Mutations in an antibody Fv designed against ThiS

Target, the thiamine biosynthesis protein ThiS from Bacteroidales: MKVQVNNKEVEMTPASTLTQLAAQLELPVQGIAIAVNNKMIPRSEWEKFALQENDNLVVIKAACGG

Starting Fv: VH: QVQLQESGPGLVKPSETLSLTCTVSGGSISSGSYIWGWIRQPPGKGLEWIGSIIVGAITSYNPSLKSRVTISVDTSKNQFSLKMNSMTAADTAVYYCARLDILPDPSNPRRIFLAFAYWGQGTLVTVSS VL: QSALTQPPSVSGAPGQRVAISCTGSSAIVGAGYYMHWYQQLPRTAPKLLIYGNSNRPSGVPDRFSGSQSGTSASLVITGLQPEDEADYFCQSDLLSRILAVFGTGTKVTVL

Co-folded model of the target and the binder:
Amino acid sequence: MKVQVNNKEVEMTPASTLTQLAAQLELPVQGIAIAVNNKMIPRSEWEKFALQENDNLVVIKAACGG
Amino acid sequence: QVQLQESGPGLVKPSETLSLTCTVSGGSISSGSYIWGWIRQPPGKGLEWIGSIIVGAITSYNPSLKSRVTISVDTSKNQFSLKMNSMTAADTAVYYCARLDILPDPSNPRRIFLAFAYWGQGTLVTVSS
Amino acid sequence: QSALTQPPSVSGAPGQRVAISCTGSSAIVGAGYYMHWYQQLPRTAPKLLIYGNSNRPSGVPDRFSGSQSGTSASLVITGLQPEDEADYFCQSDLLSRILAVFGTGTKVTVL
Repeated sequence: MKVQVNNKEVEMTPASTLTQLAAQLELPVQGIAIAVNNKMIPRSEWEKFALQENDNLVVIKAACGG
Repeated sequence: QVQLQESGPGLVKPSETLSLTCTVSGGSISSGSYIWGWIRQPPGKGLEWIGSIIVGAITSYNPSLKSRVTISVDTSKNQFSLKMNSMTAADTAVYYCARLDILPDPSNPRRIFLAFAYWGQGTLVTVSS
Repeated sequence: QSALTQPPSVSGAPGQRVAISCTGSSAIVGAGYYMHWYQQLPRTAPKLLIYGNSNRPSGVPDRFSGSQSGTSASLVITGLQPEDEADYFCQSDLLSRILAVFGTGTKVTVL
């Protein structure tokens, strides 16, 4: 299964969730927001949010200056 | 048609705290699909990003300002706000609120961008004794 | 922090072509980064003019075009009109971070 993350293709196991994607990409626990197909997905929903083929993801990080 | 309107004092004394509010109409601040930001422009100079907030998720600040800046949201009033401590003459500027949108690439639907698509009219803040 | 450098001013006669460069370090311009352009008419708020290097929002005339190559981006105005007299700002977009870096600005004068 292939999805787009920040304009880059990422291979995922079929039926992967946003939580599993975050783990695979080694994303920080805090300071991260994810949008799927132009809709922000609250972190409380990540564990149950199933990704689909060709989903378009934006992973957004705080710039915290440092 | 979303509209943004800044409000707050036009004059602030040195060392005091600036408090500005952006009122959003024609759309909901709590939709979660948008990023809300503050940008300033000293008279006759360029634009400086202050910070942005995704409601219920993250707040991001310009590293050069982060020690003095807080951005907050009041969803019941459909507003977001800027507080900036320890104002000096160098902070005299027009302050804009803006909405940062996720914009698709028409020629490549897998490519997306973040851009300030909607701006308030701006409010001049002068720091003077 | 890192500056995006633009010429302070450019000028042209009505109907002519002007180009505005926007140059920065590879840390804020190049592969994986996207350039946006804003038009600021006198005493008004900035308005999004070009996004994602070359895309025009609805309502922006096709005489405005953008491109990006290496560590430089360019805004081109063809068929220059008197109403195009404004300040123009580039802004780099690093999609993985909310961090907006604006260019130094260019004043376009219509002769």

The site centred on target strands at Ile32 to Ala35 and Val58 to Lys61, flanked by Met40, Asn7 and the tail from Ala62 onward. Binder residues are marked HC (heavy chain) or LC (light chain), and unmarked residues are the target's. Numbering is sequential along each chain. No binding was measured; all structures and outcomes came from a prediction model.

1. The variant combined aspartate in place of HC Tyr61, tyrosine in place of HC Arg110 and tyrosine in place of LC Ile98. HC Tyr61 had grazed the tail, HC Arg110 had contacted Gln4 and Asn54 and formed a salt bridge with Glu9, and LC Ile98 had contacted Ile60 and the Lys61 backbone. Predicted affinity came out far behind the parent sequence. No reliable pose emerged, so the lost salt bridge was only one possible cause.

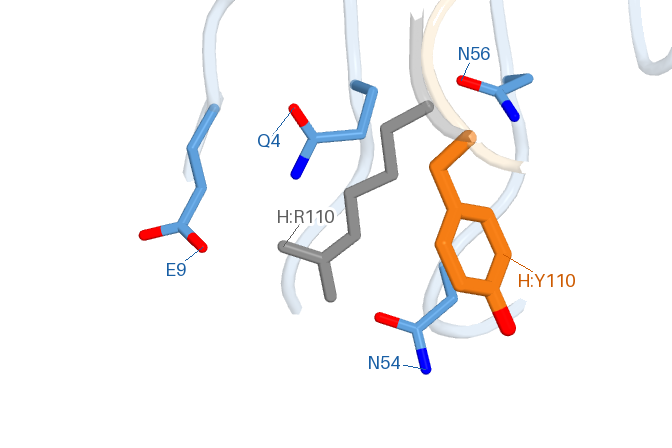
Tyrosine in place of HC Arg110 near Gln4, Glu9 and Asn54, with the old side chain gray, the new orange and target residues blue. Only one of the repeated predictions is pictured each time, with dashes for its possible hydrogen bonds; the text counts only contacts that most of the models share.

2. The mutations were phenylalanine in place of HC Ser60, serine in place of HC Arg111 and phenylalanine in place of LC Leu95. The originals had touched, respectively, Ala62 and Ala63; Asn7; and Asn6 and Val58. The computed effect on binding was unfavorable. The complex could not be modelled with confidence, though the rings may have been too bulky.

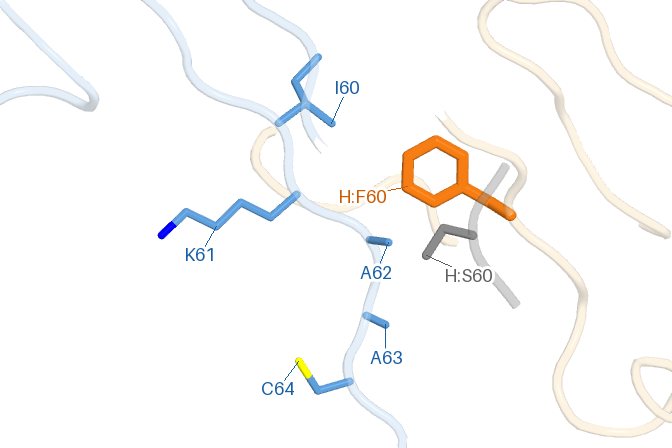
Phenylalanine in place of HC Ser60, with Ile60 through Cys64.

3. Leucine went in place of both LC Tyr34 (CDR-L1) and LC Arg97 (CDR-L3), which had brushed Asn7 and Lys61 respectively. Predicted binding stayed about where it was, and neither mutation was kept. LC Leu34 found no stable contact, while LC Leu97 lay against Lys61 and Ala63, a gain perhaps offset by lost CDR-H2 packing on Ala33 and Ile60.

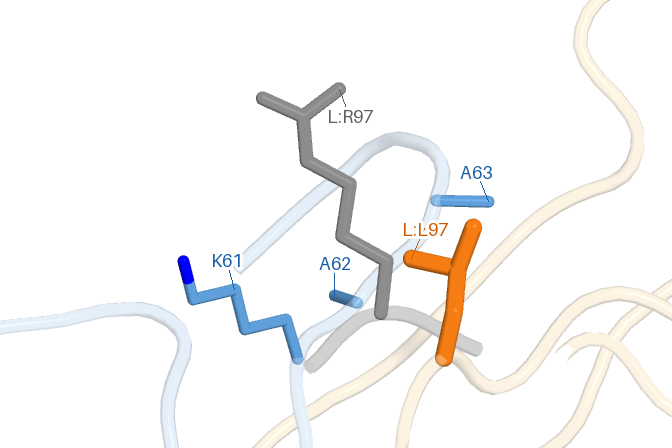
Leucine in place of LC Arg97, with Lys61, Ala62 and Ala63.

4. Valine was put in place of HC Thr59, a CDR-H2 residue that had skimmed Ala62. The model suggested that binding would be essentially untouched, and threonine stayed. The valine formed a backbone hydrogen bond with Gly66, apparently worth little at the very end of the target chain.

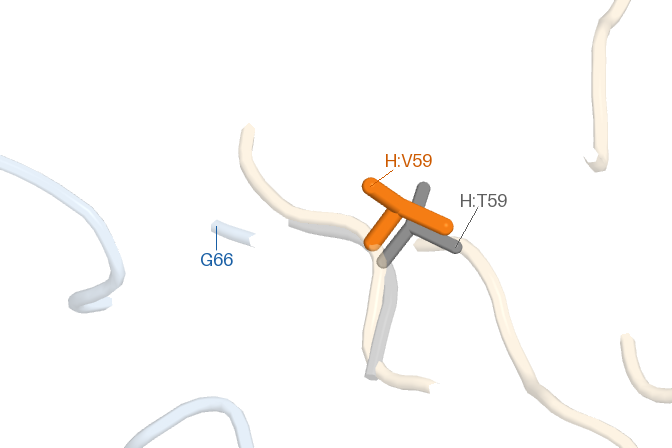
Valine in place of HC Thr59, with Gly66.

5. This variant had asparagine in place of HC Arg111, which had rested on Asn7 from CDR-H3. Carrying it, the binder was expected to attach about as firmly, so the parent sequence stood. The asparagine only grazed Asn56. Neighbouring residues gained contacts with Asn38, Met40 and Asn56 but lost hydrogen bonds to Asn7 and Asn54, probably an even trade.

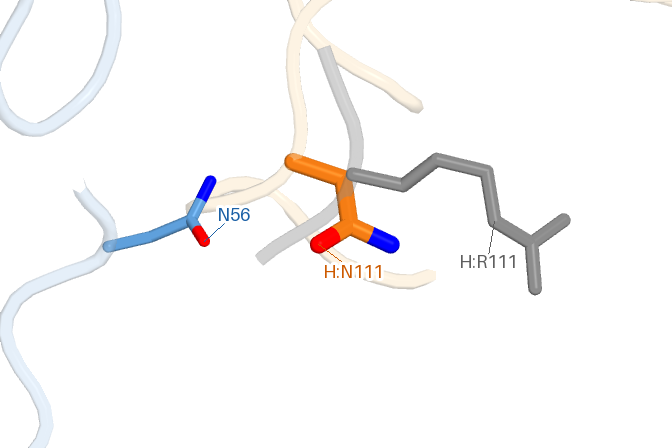
Asparagine in place of HC Arg111 near Asn56, with the old binder laid onto the new pose.

6. Asparagine was tried in place of HC Thr59, again at the glancing contact with Ala62. The variant was predicted to be affinity-enhancing and became the parent sequence. The asparagine still hardly reached Ala62, but LC Ile98 gained a backbone hydrogen bond with Ala63 as contacts with Asn6 and Asn7 fell away. Unlike threonine and valine, asparagine is unbranched at the beta carbon and may have let the loop settle differently; the contacts alone did not explain the gain.

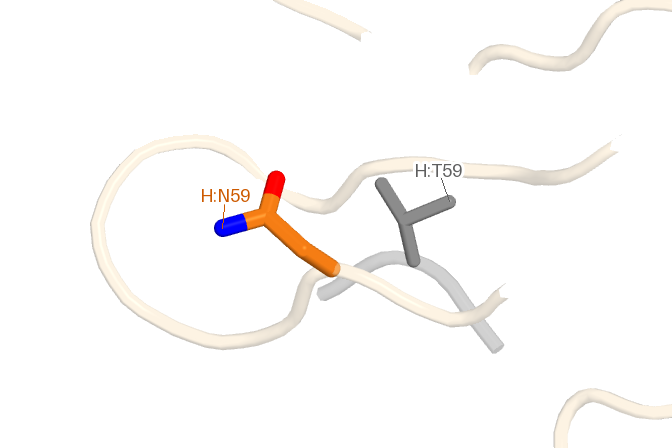
Asparagine in place of HC Thr59, with no target residue near enough to draw.

7. Tyrosine went in place of HC Ile58, which had sat against Gly31, Ile32 and Ile60 through Ala62. Modelled affinity came out behind the parent sequence. The tyrosine added Ala33 and exchanged packing on Ile60 for a hydrogen bond to its backbone. This largely nonpolar patch seemed to prefer a compact aliphatic side chain.

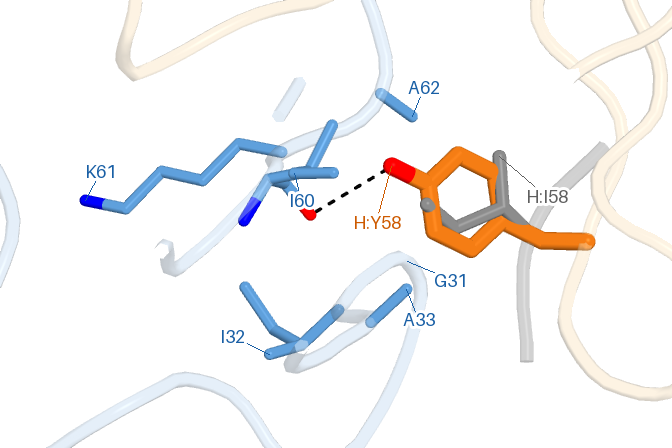
Tyrosine in place of HC Ile58, with Gly31 through Ala33 and Ile60 through Ala62.

8. The mutation was leucine in place of HC Ile112, a CDR-H3 residue lying against Asn38 and Val58. Its predicted effect on binding was favorable, and it was carried forward. The leucine touched Asn56 and restored the backbone hydrogen bond to Asn7. HC Ile102 moved from Asn38 to Val58, and HC Arg110 gained hydrogen bonds to Gln4 and Asn54. Shifting the side-chain branch probably seated the whole loop better.

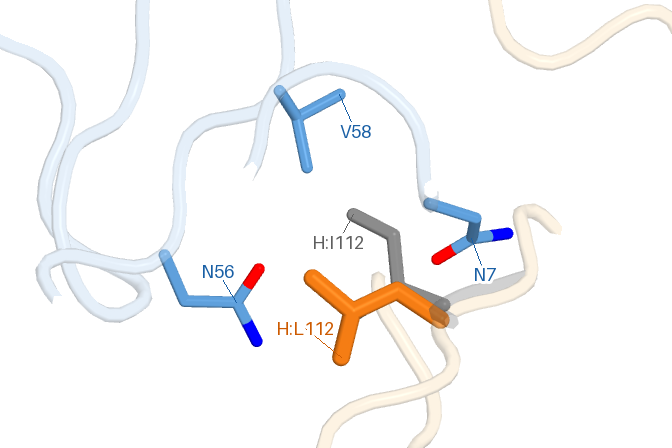
Leucine in place of HC Ile112 near Asn7, Asn56 and Val58, with the old binder laid onto the new pose.

9. Arginine was put in place of HC Ser33, which had hydrogen bonded to the Asn38 backbone from CDR-H1. Computed binding remained roughly level, and serine was retained. The arginine reached Pro42 and formed a salt bridge with Glu45, but lost packing on Ala33, Val58 and Ile60 may have cancelled the benefit.

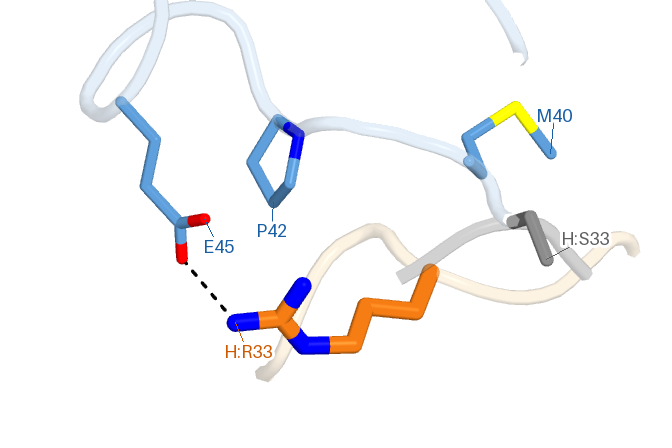
Arginine in place of HC Ser33 near Met40, Pro42 and Glu45, with the old binder laid onto the new pose.

10. The variant paired aspartate in place of LC Gly32 with threonine in place of LC Asp93. Neither original had made steady contact with the target. Carrying both, the binder was predicted to attach more firmly, and this became the parent sequence. LC Asp32 formed a salt bridge with Lys8, and LC Tyr34 gained a hydrogen bond to Asn7, while LC Thr93 remained without a stable partner. The charge pair was a plausible cause, but neither mutation was tested alone.

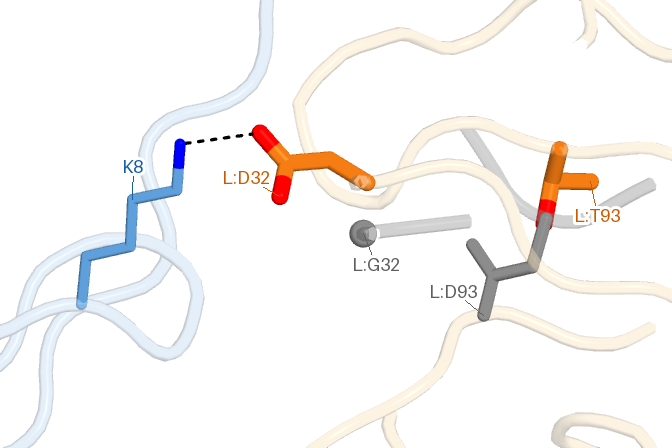
Aspartate in place of LC Gly32 and threonine in place of LC Asp93, with Lys8.

11. Lysine went in place of HC Arg111, by then only brushing Gln4 and Asn7. The variant was computed to be affinity-preserving and was not adopted. Lysine kept the same charge and faint contacts. Together with the asparagine result, this suggested that the side chain contributed little.

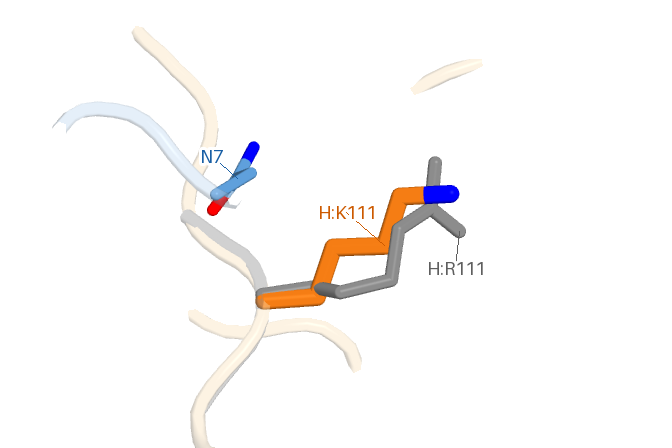
Lysine in place of HC Arg111, with Asn7.

12. The mutations were aspartate in place of HC Ser60, lysine in place of HC Arg111 and methionine in place of LC Ile98. The serine had held Ala62 and the Ala63 backbone, the arginine had grazed Gln4 and Asn7, and the isoleucine had engaged Ile60 and the Lys61 backbone. Predicted affinity came out ahead of the parent sequence, and all three were kept. HC Asp60 retained its hydrogen bond and added packing on Ala63, LC Met98 stayed on Ile60, and HC Ser33 gained Lys39 and Met40, although backbone bonds to Lys61, Cys64 and Gly66 were lost. Lysine alone had been neutral, so the gain probably involved one or both of the others.

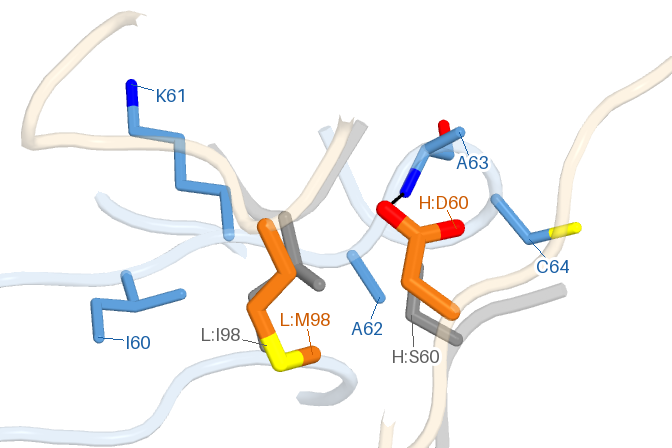
Aspartate in place of HC Ser60 and methionine in place of LC Ile98, with Ile60 through Cys64.

13. Phenylalanine was tried in place of LC Met98, which had leaned on Ile60. The modelled effect on binding was unfavorable. The ring still met Ile60, but HC Ser33 traded a hydrogen bond to Asn38 and packing on Lys39 and Met40 for bonds to the backbone of the latter two. A rigid ring may have shifted the binder where flexible methionine could adapt.

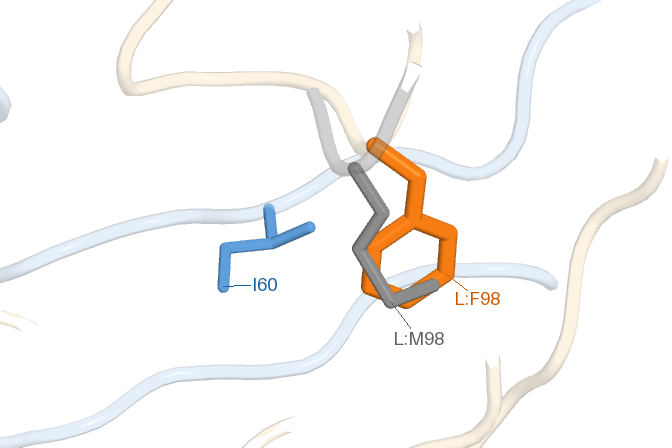
Phenylalanine in place of LC Met98, with Ile60.

14. The variant had methionine in place of HC Ile35 and glutamate in place of HC Leu112. The isoleucine had lightly touched Met40 and Ile60, and the leucine's backbone had bonded to Asn7. Here, predicted binding got far worse. The methionine packed against Met40 and the Asn7 bond survived, but HC Ser33 lost contacts with Asn38 and Lys39. A charge near nonpolar Val58 may have been costly, though the two mutations were not separated.

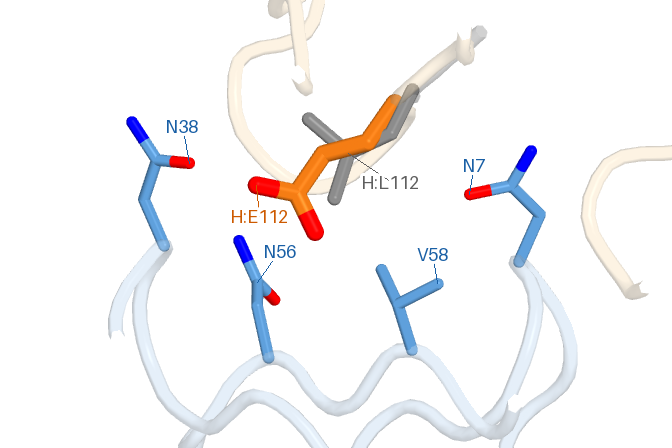
Glutamate in place of HC Leu112, with Asn7, Asn38, Asn56 and Val58.

15. Histidine went in place of HC Ile35, threonine in place of HC Arg110 and asparagine in place of HC Leu112. The originals had, respectively, skimmed Met40 and Ile60; bonded to Gln4, Asn54 and Asn56; and bonded to Asn7. The model indicated that binding would be severely compromised. It gave no dependable pose, so the cause was unclear, but as in variant 14, both HC Ile35 and HC Leu112 had been removed.

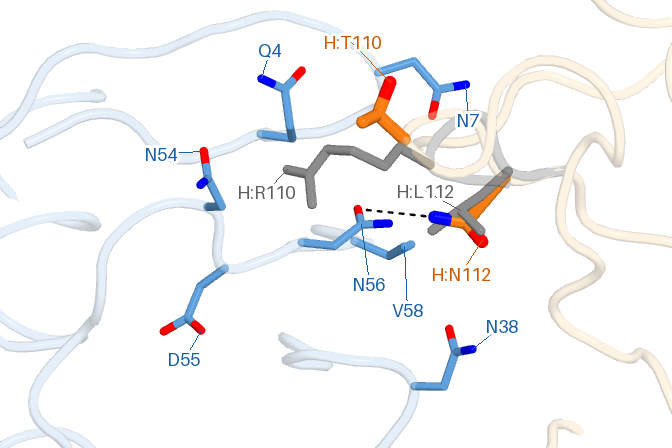
Threonine in place of HC Arg110 and asparagine in place of HC Leu112, with Gln4, Asn7, Asn54, Asn56 and Val58.

16. The mutations were tryptophan in place of HC Ser33, which had engaged Asn38 through Met40, and glycine in place of HC Ile58, which had covered Gly31 through Ala33 and Ile60. Carrying them, the binder was expected to attach less firmly. The tryptophan spread over Ala35, Met40, Val58 and Ile60, but the glycine scarcely reached Ala62, and HC Asp60 lost its hydrogen bond to Ala63. The ring probably could not replace the lost packing and polar contacts, although neither mutation was isolated.

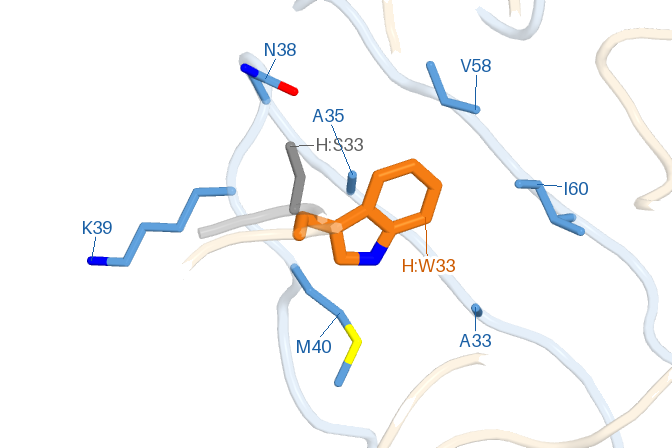
Tryptophan in place of HC Ser33, with Ala35, Asn38, Met40, Val58 and Ile60.

The best design was variant 12, predicted to bind far better than the start, with a confidently modelled interface. It carried HC Asn59, Asp60, Lys111 and Leu112, and LC Asp32, Thr93 and Met98.

Final Fv: VH: QVQLQESGPGLVKPSETLSLTCTVSGGSISSGSYIWGWIRQPPGKGLEWIGSIIVGAINDYNPSLKSRVTISVDTSKNQFSLKMNSMTAADTAVYYCARLDILPDPSNPRKLFLAFAYWGQGTLVTVSS VL: QSALTQPPSVSGAPGQRVAISCTGSSAIVGADYYMHWYQQLPRTAPKLLIYGNSNRPSGVPDRFSGSQSGTSASLVITGLQPEDEADYFCQSTLLSRMLAVFGTGTKVTVL

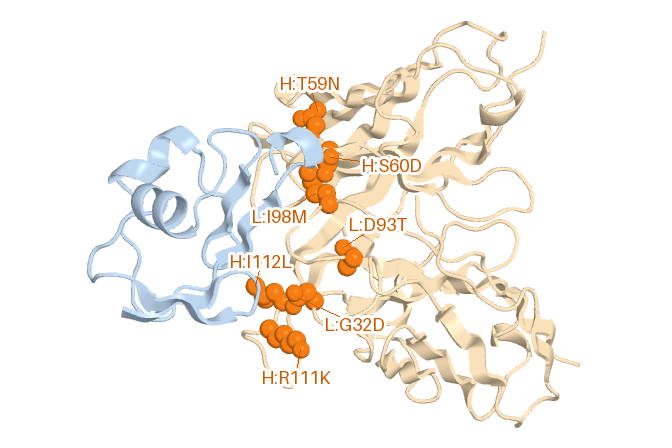
The whole final complex, with the target pale blue, the binder pale orange and side chains that differ from the start as orange spheres.

Against this target, the predictions favored nonaromatic, nonpolar side chains over the central strands: HC Ile54, HC Ile58 and LC Met98 around Ile60, and HC Ile102 and LC Leu95 on Val58. Around that core they favored polar partners, with HC Ser33 at Asn38, HC Asp60 at Ala63, HC Arg110 at Asn54, LC Tyr34 at Asn7 and acidic LC Asp32 opposite Lys8. Backbone hydrogen bonds tied LC Ser96 to Lys61 and HC Leu112 to Asn7. HC Asn59 and HC Leu112, both modest changes that removed beta branching, were the only mutations to raise predicted affinity on their own.

The predictions disfavored tyrosine at HC 58 and phenylalanine at LC 98. Less certainly, since these came only in combinations, they disfavored rings at HC 60 and LC 95, polar or charged residues at HC 112, and replacing HC Ile35 or HC Arg110. New contacts at the rim brought no predicted gain when packing on Ala33 and Ile60 was lost in exchange.